The starting design was a nanobody (VHH) that sat against a helical surface of its target, a sigma-70 family RNA polymerase sigma factor from Candidatus Phytoplasma stylosanthis. All structures and outcomes described here were computed, and none rests on a binding measurement.

Target sequence: MIKKAFLKKAKTRETEKLLTLFLKDKKNLKLRDKIIKNYEEFVWKMVHSFQYYPKVIEKQDLFQEGILGLPKVLHKYEDIRYSFLNYAIDIIKSNLRELIRKCHIP

Starting binder: QVQLQESGGGLVQPGGSLRLSCAASGSTIMFNDVGWYRQAPGKQREPVAISTIRGGITYAEPVKGRFTISRDNAQNKVYLQMNSLKPEDTAVYYCWLRDIFTGAESWGQGTQVTVSS

In silico complex, binder last:
């Protein structure tokens, strides 16, 4: 369900066009942030799928760490032939797990 | 390109308060360190308050305890609450962003704050 629900078909096509443009002009922060905006709902869905984490962590904290992974991936993303979404999923999950791990109290 | 527009400046008596607002467009403040700088006549622009992306806040010593920086990511705005204003706070105040992934800086046009009897 999560993989199939990541993006609606229309947003996927728009985002792929924006990614192609961004690869030609990685200094265009407006374009970068528009791409990331198209992923915000997806990041929230990933955050909501995490059921077990320390009570000190709020969902906004998880969302912030997840969304911060996307600019990092975008600035390293070089080849439109490889799925940005699959790579972004892995980075978002890694960031969420790292926040949860760091907040573990001895 | 990121554009910043400050508002909320003006003339205020010593001891008064002002709230500066900075509206950002062209990039989300979520990915930026944000802050306020000021420049008094004949002096260099100096940092007043800096808020880093992960929540660290630094104030210049003369304003500690009197000024508070804050963000509104939903409205893409940065604020500076200035209390207990002194004549020494008279300056043009500039909104500042720095994208933490590229290092790109953006500056507003400035808003005048005048503290005078």
């Amino acid at each position: 369900m999560i993989k199939k629900a990541f993006l609606k078909k229309a947003k996927t096509r728009e985002t792929e066009k924006l990614l192609t443009l961004f690869l030609k002009d990685k200094k265009n922060l407006k374009l970068r942030d528009k791409i990331i905006k198209n992923y915000e709902e997806f990041v929230w869905k990933m955050v909501h799928s995490f059921q077990y984490y320390p009570k000190v962590i709020e969902k906004q904290d998880l969302f912030q760490e997840g969304i911060l992974g996307l600019p990092k991936v975008l600035h390293k993303y070089e080849d439109i032939r490889y799925s940005f979404l699959n790579y972004a999923i892995d980075i978002i999950k890694s960031n969420l797990r790292e926040l949860i791990r760091k907040c573990h109290i001895p | 390109q990121v554009q910043l527009q400050e508002s909320g400046g003006g003339l205020v008596q010593p001891g008064g308060s002002l709230r500066l607002s900075c509206a950002a467009s062209g990039s989300t403040i979520m990915f930026n360190d944000v802050g306020w700088y000021r420049q008094a006549p004949g002096k260099q622009r100096e940092p007043v308050a800096i808020s880093t992306i992960r929540g660290g806040i630094t104030y210049a010593e003369p304003v500690k305890g009197r000024f508070t920086i804050s963000r509104d990511n939903a409205q893409n705005k940065v604020y500076l609450q200035m209390n207990s204003l002194k004549p020494e706070d008279t300056a043009v105040y500039y909104c500042w962003l720095r994208d933490i992934f590229t290092g790109a800086e953006s500056w507003g046009q400035g808003t005048q704050v005048t503290v005078s009897s």

Numbering runs sequentially along each chain, without an antibody scheme. In the binder's CDR1, G26, S27 and T28 hydrogen-bonded to target K30 or D33, while M30 and F31 lay against a largely nonpolar patch formed by target I36, I67, L68 and P71. In CDR2, I53 contacted target L68 and R54 paired with target E65. In CDR3, D99 paired with target R32, and F101 rested on target L68, P71 and K72. Each replacement was made in the binder, on the running best, which was initially this design.

## Design 1

F31→D replaced a ring that lay against target D33, I36, L68 and P71. It was predicted to weaken binding greatly, and no reliable placement was found. Aspartate probably suited the site poorly because it removed nonpolar surface and brought a negative charge near target D33.

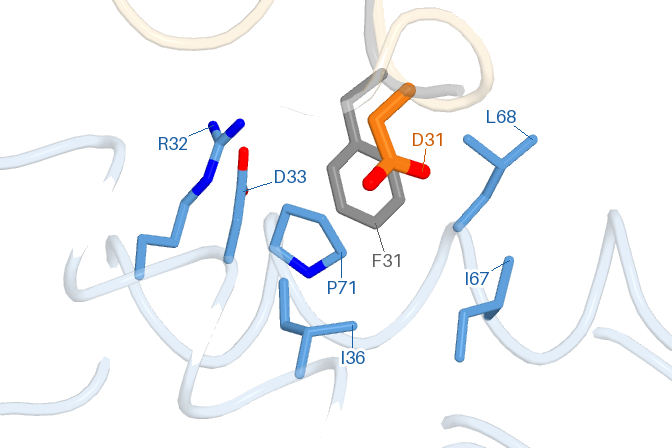
F31→D on the earlier pose, near target D33, I36, L68 and P71, with the old side chain gray, the new one orange and target residues blue. Each close-up shows one of several predicted models, with close polar atoms joined by dashes; the description keeps to bonds found in a majority of the models.

## Design 2

F101→V changed the CDR3 residue resting on target L68, P71 and K72. Relative to the running best, the predicted affinity was lowered. The variant's position was uncertain. Valine is also nonpolar, but it may have been too short to cover the surface that the ring spanned.

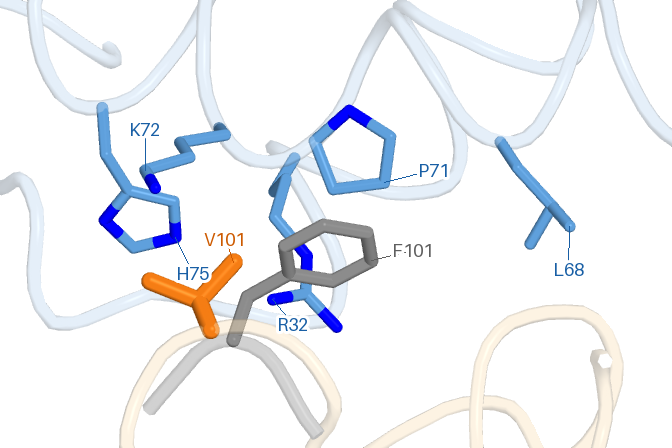
F101→V near target L68, P71 and K72.

## Design 3

In I53→L/D99→V, the isoleucine had contacted target L68, and the aspartate had lain against target L29 while forming a salt bridge with R32. For binding, the pair was predicted to be detrimental. No dependable complex emerged. Valine cannot form the salt bridge, which offers a likely reason, although the altered shape at position 53 may also have mattered.

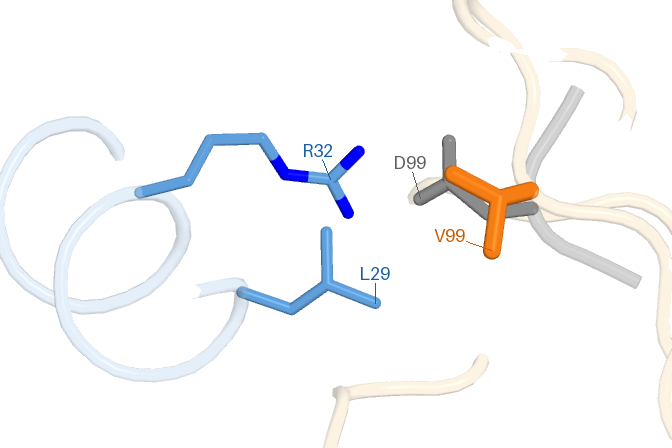
D99→V near target L29 and R32.

## Design 4

G26→L/R54→Y replaced a glycine whose backbone bonded to that of target K30 and an arginine paired with target E65. The prediction was for weaker binding than in the running best. The binder could not be placed with confidence. Loss of the charge pair, strain from a bulky residue in place of glycine, or both could have been responsible.

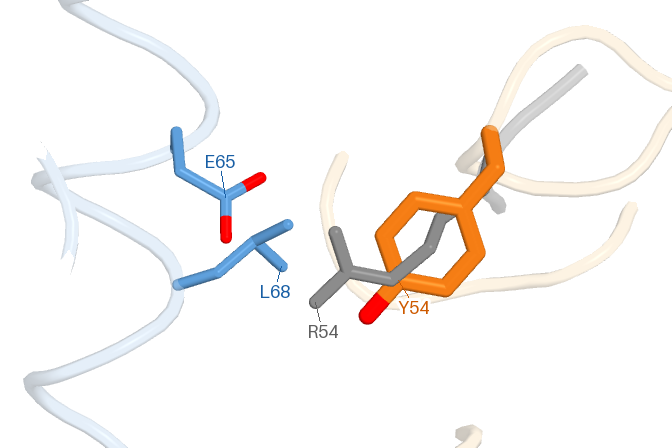
R54→Y near target E65 and L68.

## Design 5

F101→Y/A104→L altered the ring on target L68, P71 and K72, along with an alanine that grazed target L29. The replacements were predicted to strengthen binding, and this design became the running best.

Y101 stayed against target P71 and K72 and formed a hydrogen bond to the backbone of target L68. L104 still only grazed target L29, while binder F31 gained contact with target R32. The tyrosine, which kept the ring and added a hydroxyl, seemed the likelier contributor, but it was not tested alone.

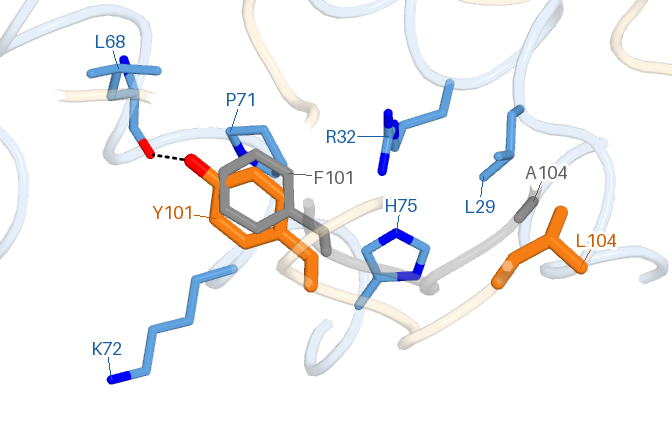
F101→Y/A104→L near target L29, L68, P71 and K72.

## Design 6

G26→D/L104→I involved peripheral residues: G26 now only brushed target L29 and K30, and L104 brushed target L29. The predicted affinity was neither appreciably raised nor lowered, and design 5 was retained. I104 settled against target L29, whereas D26 made only marginal contact with target K30, without a salt bridge. These edge contacts apparently mattered little, unless their effects cancelled.

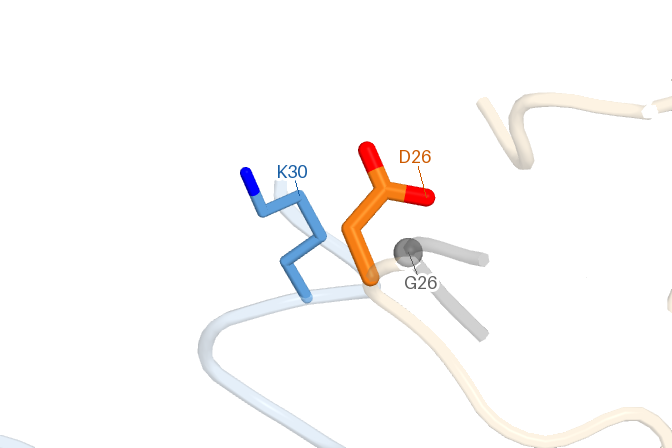
G26→D near target K30, with the old binder laid onto the new pose.

## Design 7

M30→H/L104→W replaced the methionine lying along target Q64 and I67 and the leucine at the edge of target L29. The combination was predicted to be strongly detrimental to binding, and it yielded no reliable pose. A rigid, polar histidine may have fitted the surface less well than flexible methionine, though the bulk of tryptophan could also have interfered.

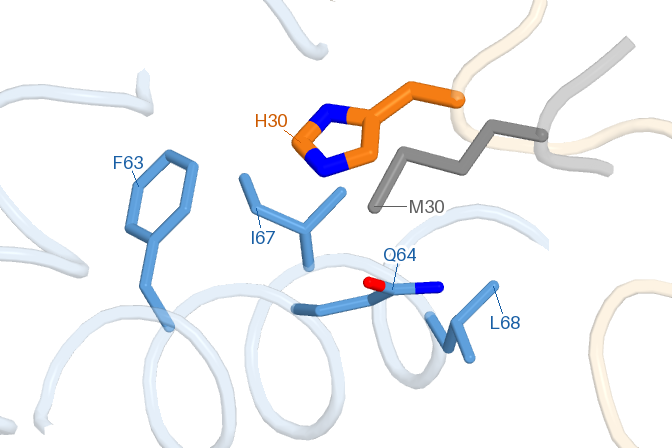
M30→H near target Q64, I67 and L68.

## Design 8

L104→Q put a polar side chain in place of the leucine that skimmed target L29. Predicted binding was essentially unchanged, so the running best stood. Q104 skimmed the same residue. This suggested that position 104 did not need to be hydrophobic, and indirectly supported the tyrosine as the source of the gain in design 5.

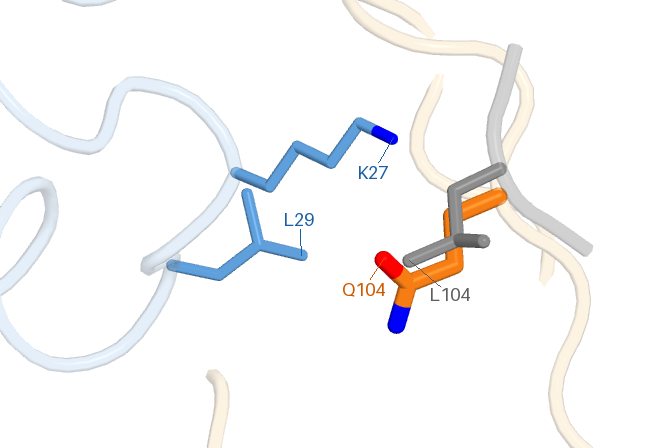
L104→Q near target K27 and L29.

## Design 9

N32→H changed a CDR1 residue with no persistent target contact. It was predicted to strengthen binding and was carried forward in the new running best.

H32 made no persistent contact either. Elsewhere, binder R54 came to rest on target L68, while binder F31 lost contact with target D33 and binder T102 with target H75. The contacts did not clearly explain the gain, which may have arisen indirectly from a shift in the loops.

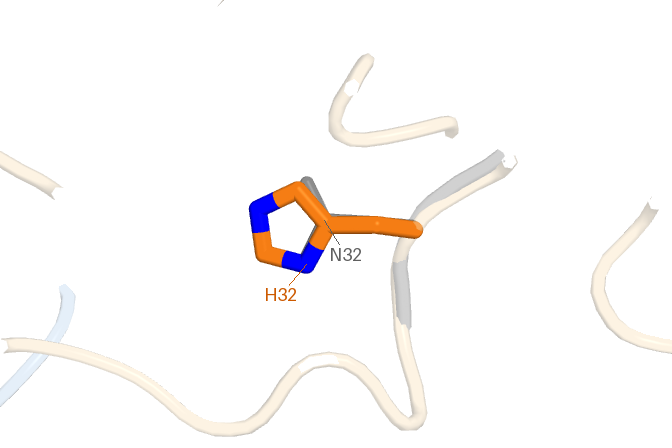
N32→H, with no target residue close enough to be drawn.

## Design 10

D99→E/Y101→R replaced the partner of target R32 and the tyrosine that bonded to target L68 and covered P71 and K72. Relative to the running best, the predicted affinity fell sharply. No trustworthy placement was obtained. Arginine removed the ring and put a positive charge near target K72, while glutamate, though still acidic, may have been too long for the original salt bridge.

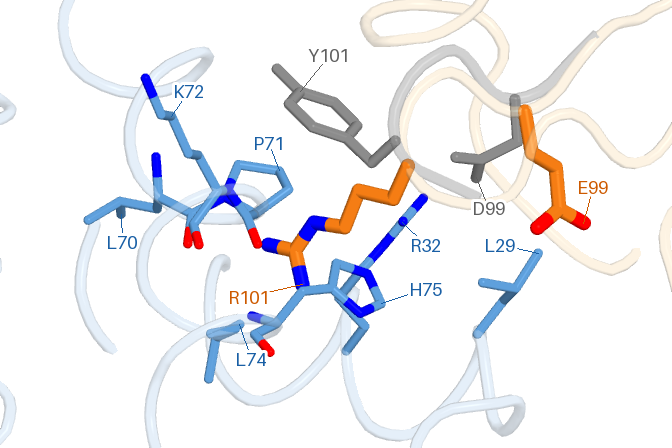
D99→E/Y101→R on the earlier pose, near target R32, P71 and K72.

## Design 11

Y101→Q changed only the tyrosine that contacted target L68, P71 and K72. For binding, it was predicted to be detrimental. Q101 lay against target P71 and H75, losing the bond to the L68 backbone and the contact with K72. Together with design 2, this suggested that the site favored an aromatic ring over a smaller side chain, whether polar or nonpolar.

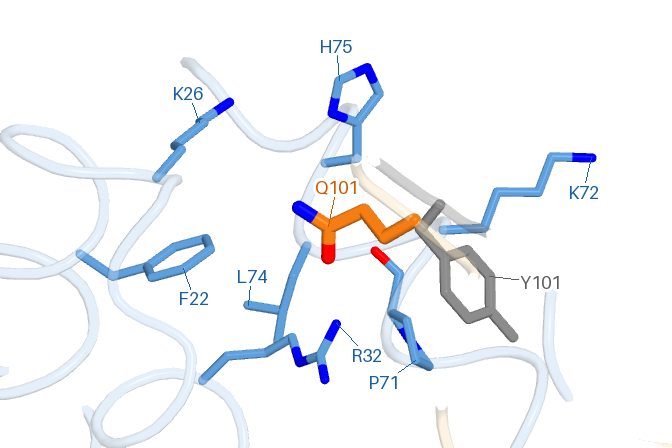
Y101→Q near target P71, K72 and H75.

## Design 12

I100→G/T102→V altered the residues flanking binder Y101. I100 had no lasting target contact, and T102 only grazed target R32 and H75. Predicted binding improved, and both replacements entered the running best.

V102 rested against target H75, while G100 remained without lasting contact. Exchanging threonine's hydroxyl for a methyl group plausibly favored contact with the histidine ring, and glycine may have let the loop adjust. The two effects were not separated.

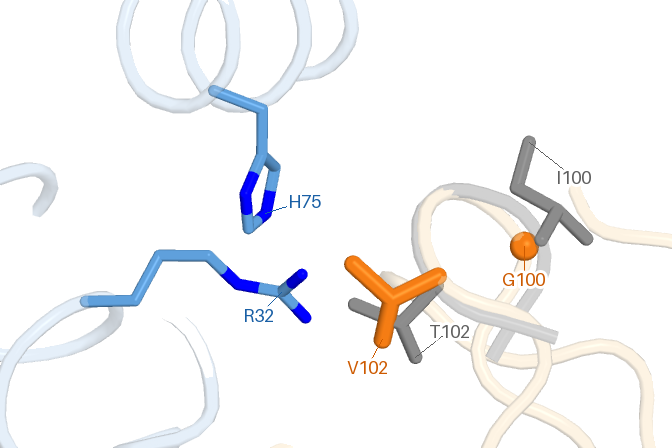
I100→G/T102→V near target R32 and H75.

## Design 13

F31→L/D99→S replaced the ring now set among target I36, I67, L68 and P71, and the aspartate paired with target R32. These changes were predicted to weaken binding greatly, and the pose was unresolved. Leucine preserved nonpolar character but may have filled the patch incompletely, and serine removed the charge. Either could have accounted for the loss.

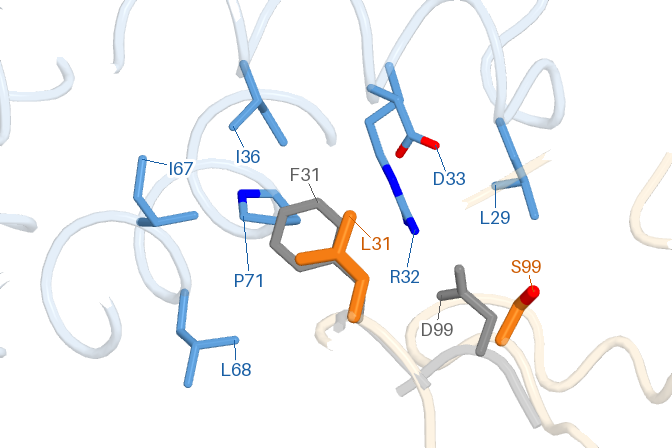
F31→L/D99→S on the earlier pose, near target R32, I36, I67, L68 and P71.

## Design 14

In M30→S/H32→W, the methionine had spanned target Q64, I67 and L68, and the histidine by now lightly touched target L29 and R32. The predicted affinity was much lower than that of the running best. S30 retained only a faint contact with target L68, while W32 lay against target L29. The new contact apparently failed to offset the lost methionine surface, and the tryptophan may itself have disturbed the loop.

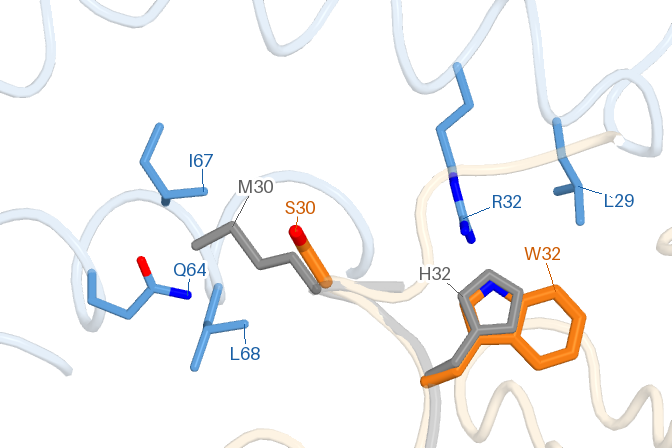
M30→S/H32→W near target L29, Q64, I67 and L68.

## Design 15

S27→K/R54→S replaced a serine that touched target L29 and hydrogen-bonded to D33, and an arginine that lay on target E65 and L68 and formed a salt bridge with the former. The pair was predicted to be highly detrimental to binding. No credible pose was found. Serine at 54 could not preserve the charge pair, and lysine, despite complementing target D33 in charge, was perhaps too long to reproduce the close hydrogen bond.

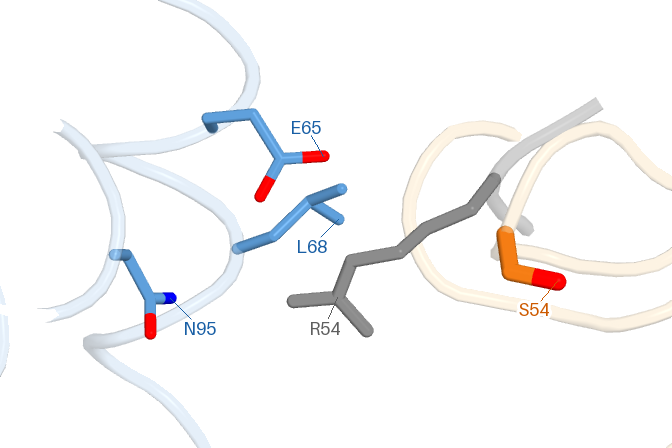
R54→S on the earlier pose, near target E65 and L68.

## Design 16

S27→I/Y101→D changed the serine bonded to target D33 and the tyrosine on target L68, P71 and K72. The prediction was for far weaker binding, with no settled placement. Isoleucine has no hydroxyl to offer target D33, and aspartate lacks the ring. Any attraction to target K72 seemed insufficient to make up for these losses.

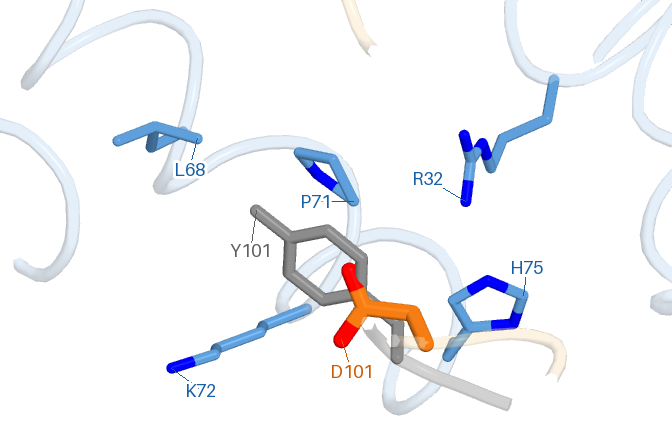
Y101→D near target L68, P71 and K72.

## Design 17

F31→N/L104→D replaced the ring in the patch of target I36, I67, L68 and P71, and the leucine bordering target L29. Binding was predicted to weaken markedly, and the complex could not be modelled reliably. Since position 104 had tolerated glutamine and F31→D alone had been damaging, loss of the ring was the likelier cause, although the new charge could have contributed.

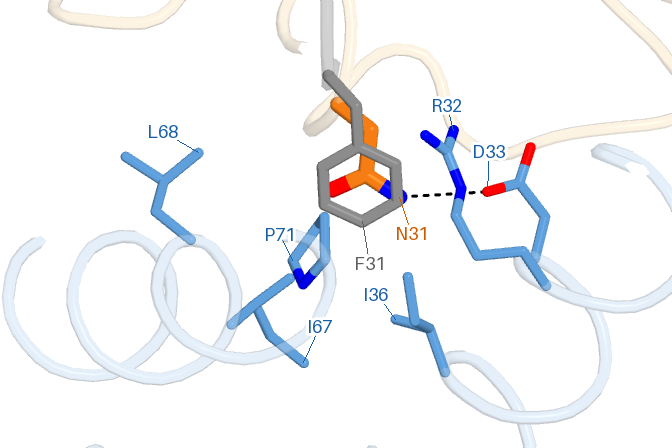
F31→N near target I36, I67, L68 and P71.

## Design 18

M30→W/Y101→S altered the methionine along target Q64, I67 and L68 and the tyrosine on target L68, P71 and K72. The predicted affinity dropped steeply relative to the running best.

W30 lay against target I67 alone, and S101 merely brushed target R32, P71, K72 and H75. Binder F31 regained contact with target D33, but binder I53 lost target L68. Reduced coverage around target L68 was a plausible reason, to which both replacements could have contributed.

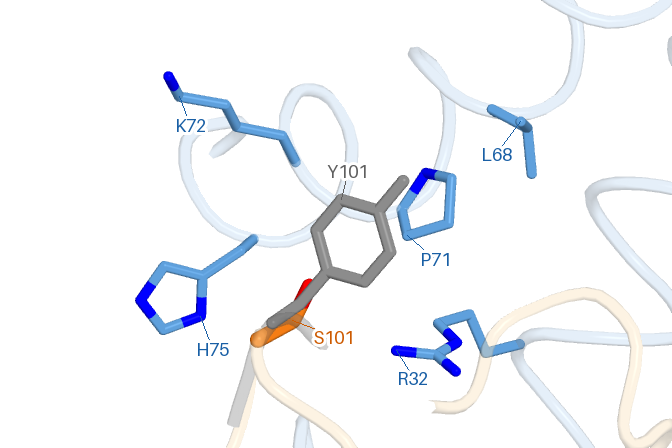
Y101→S near target R32, L68, P71, K72 and H75.

## Final design and target preferences

The best design overall was design 12, carrying N32→H/I100→G/F101→Y/T102→V/A104→L. It was predicted to bind far better than the starting design, with moderate confidence in the modelled interface.

Final binder: QVQLQESGGGLVQPGGSLRLSCAASGSTIMFHDVGWYRQAPGKQREPVAISTIRGGITYAEPVKGRFTISRDNAQNKVYLQMNSLKPEDTAVYYCWLRDGYVGLESWGQGTQVTVSS

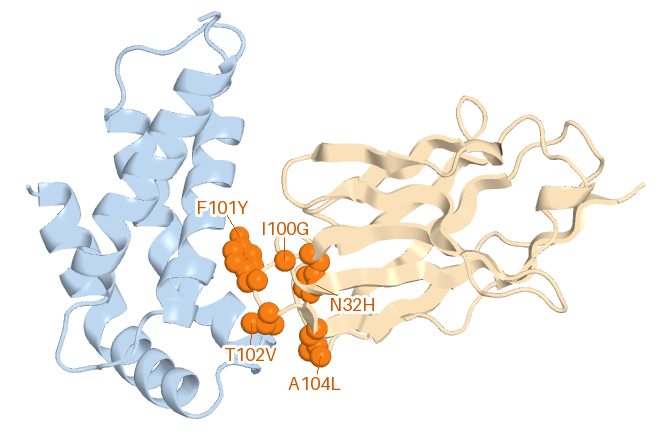
The whole final complex, with the target pale blue, the binder pale orange and the side chains that differ from the start as orange spheres.

The predictions favored a binder that covered target I36, I67, L68 and P71 with nonpolar surface. Single replacements gave the clearest support for aromatic residues: phenylalanine at binder position 31, and at 101 a ring, preferably a tyrosine able to bond to the backbone of target L68. Flexible M30 and aliphatic I53 completed this core, and V102 extended it to target H75.

Around the core, the favored designs kept a small hydrogen-bonding residue at 27 and T28 facing target D33, arginine at 54 facing target E65, and aspartate at 99 facing target R32. Positions 27, 30, 53, 54 and 99 were changed only in pairs, so their individual importance remained an inference, and T28 was never varied. Histidine at 32 was favored for unclear reasons, glycine at 100 only alongside V102, and positions 26 and 104 appeared to tolerate some variation. The changes to avoid, by these predictions, were smaller or charged residues in place of either ring, loss of the methionine, and disruption of the flanking hydrogen bonds and salt bridges.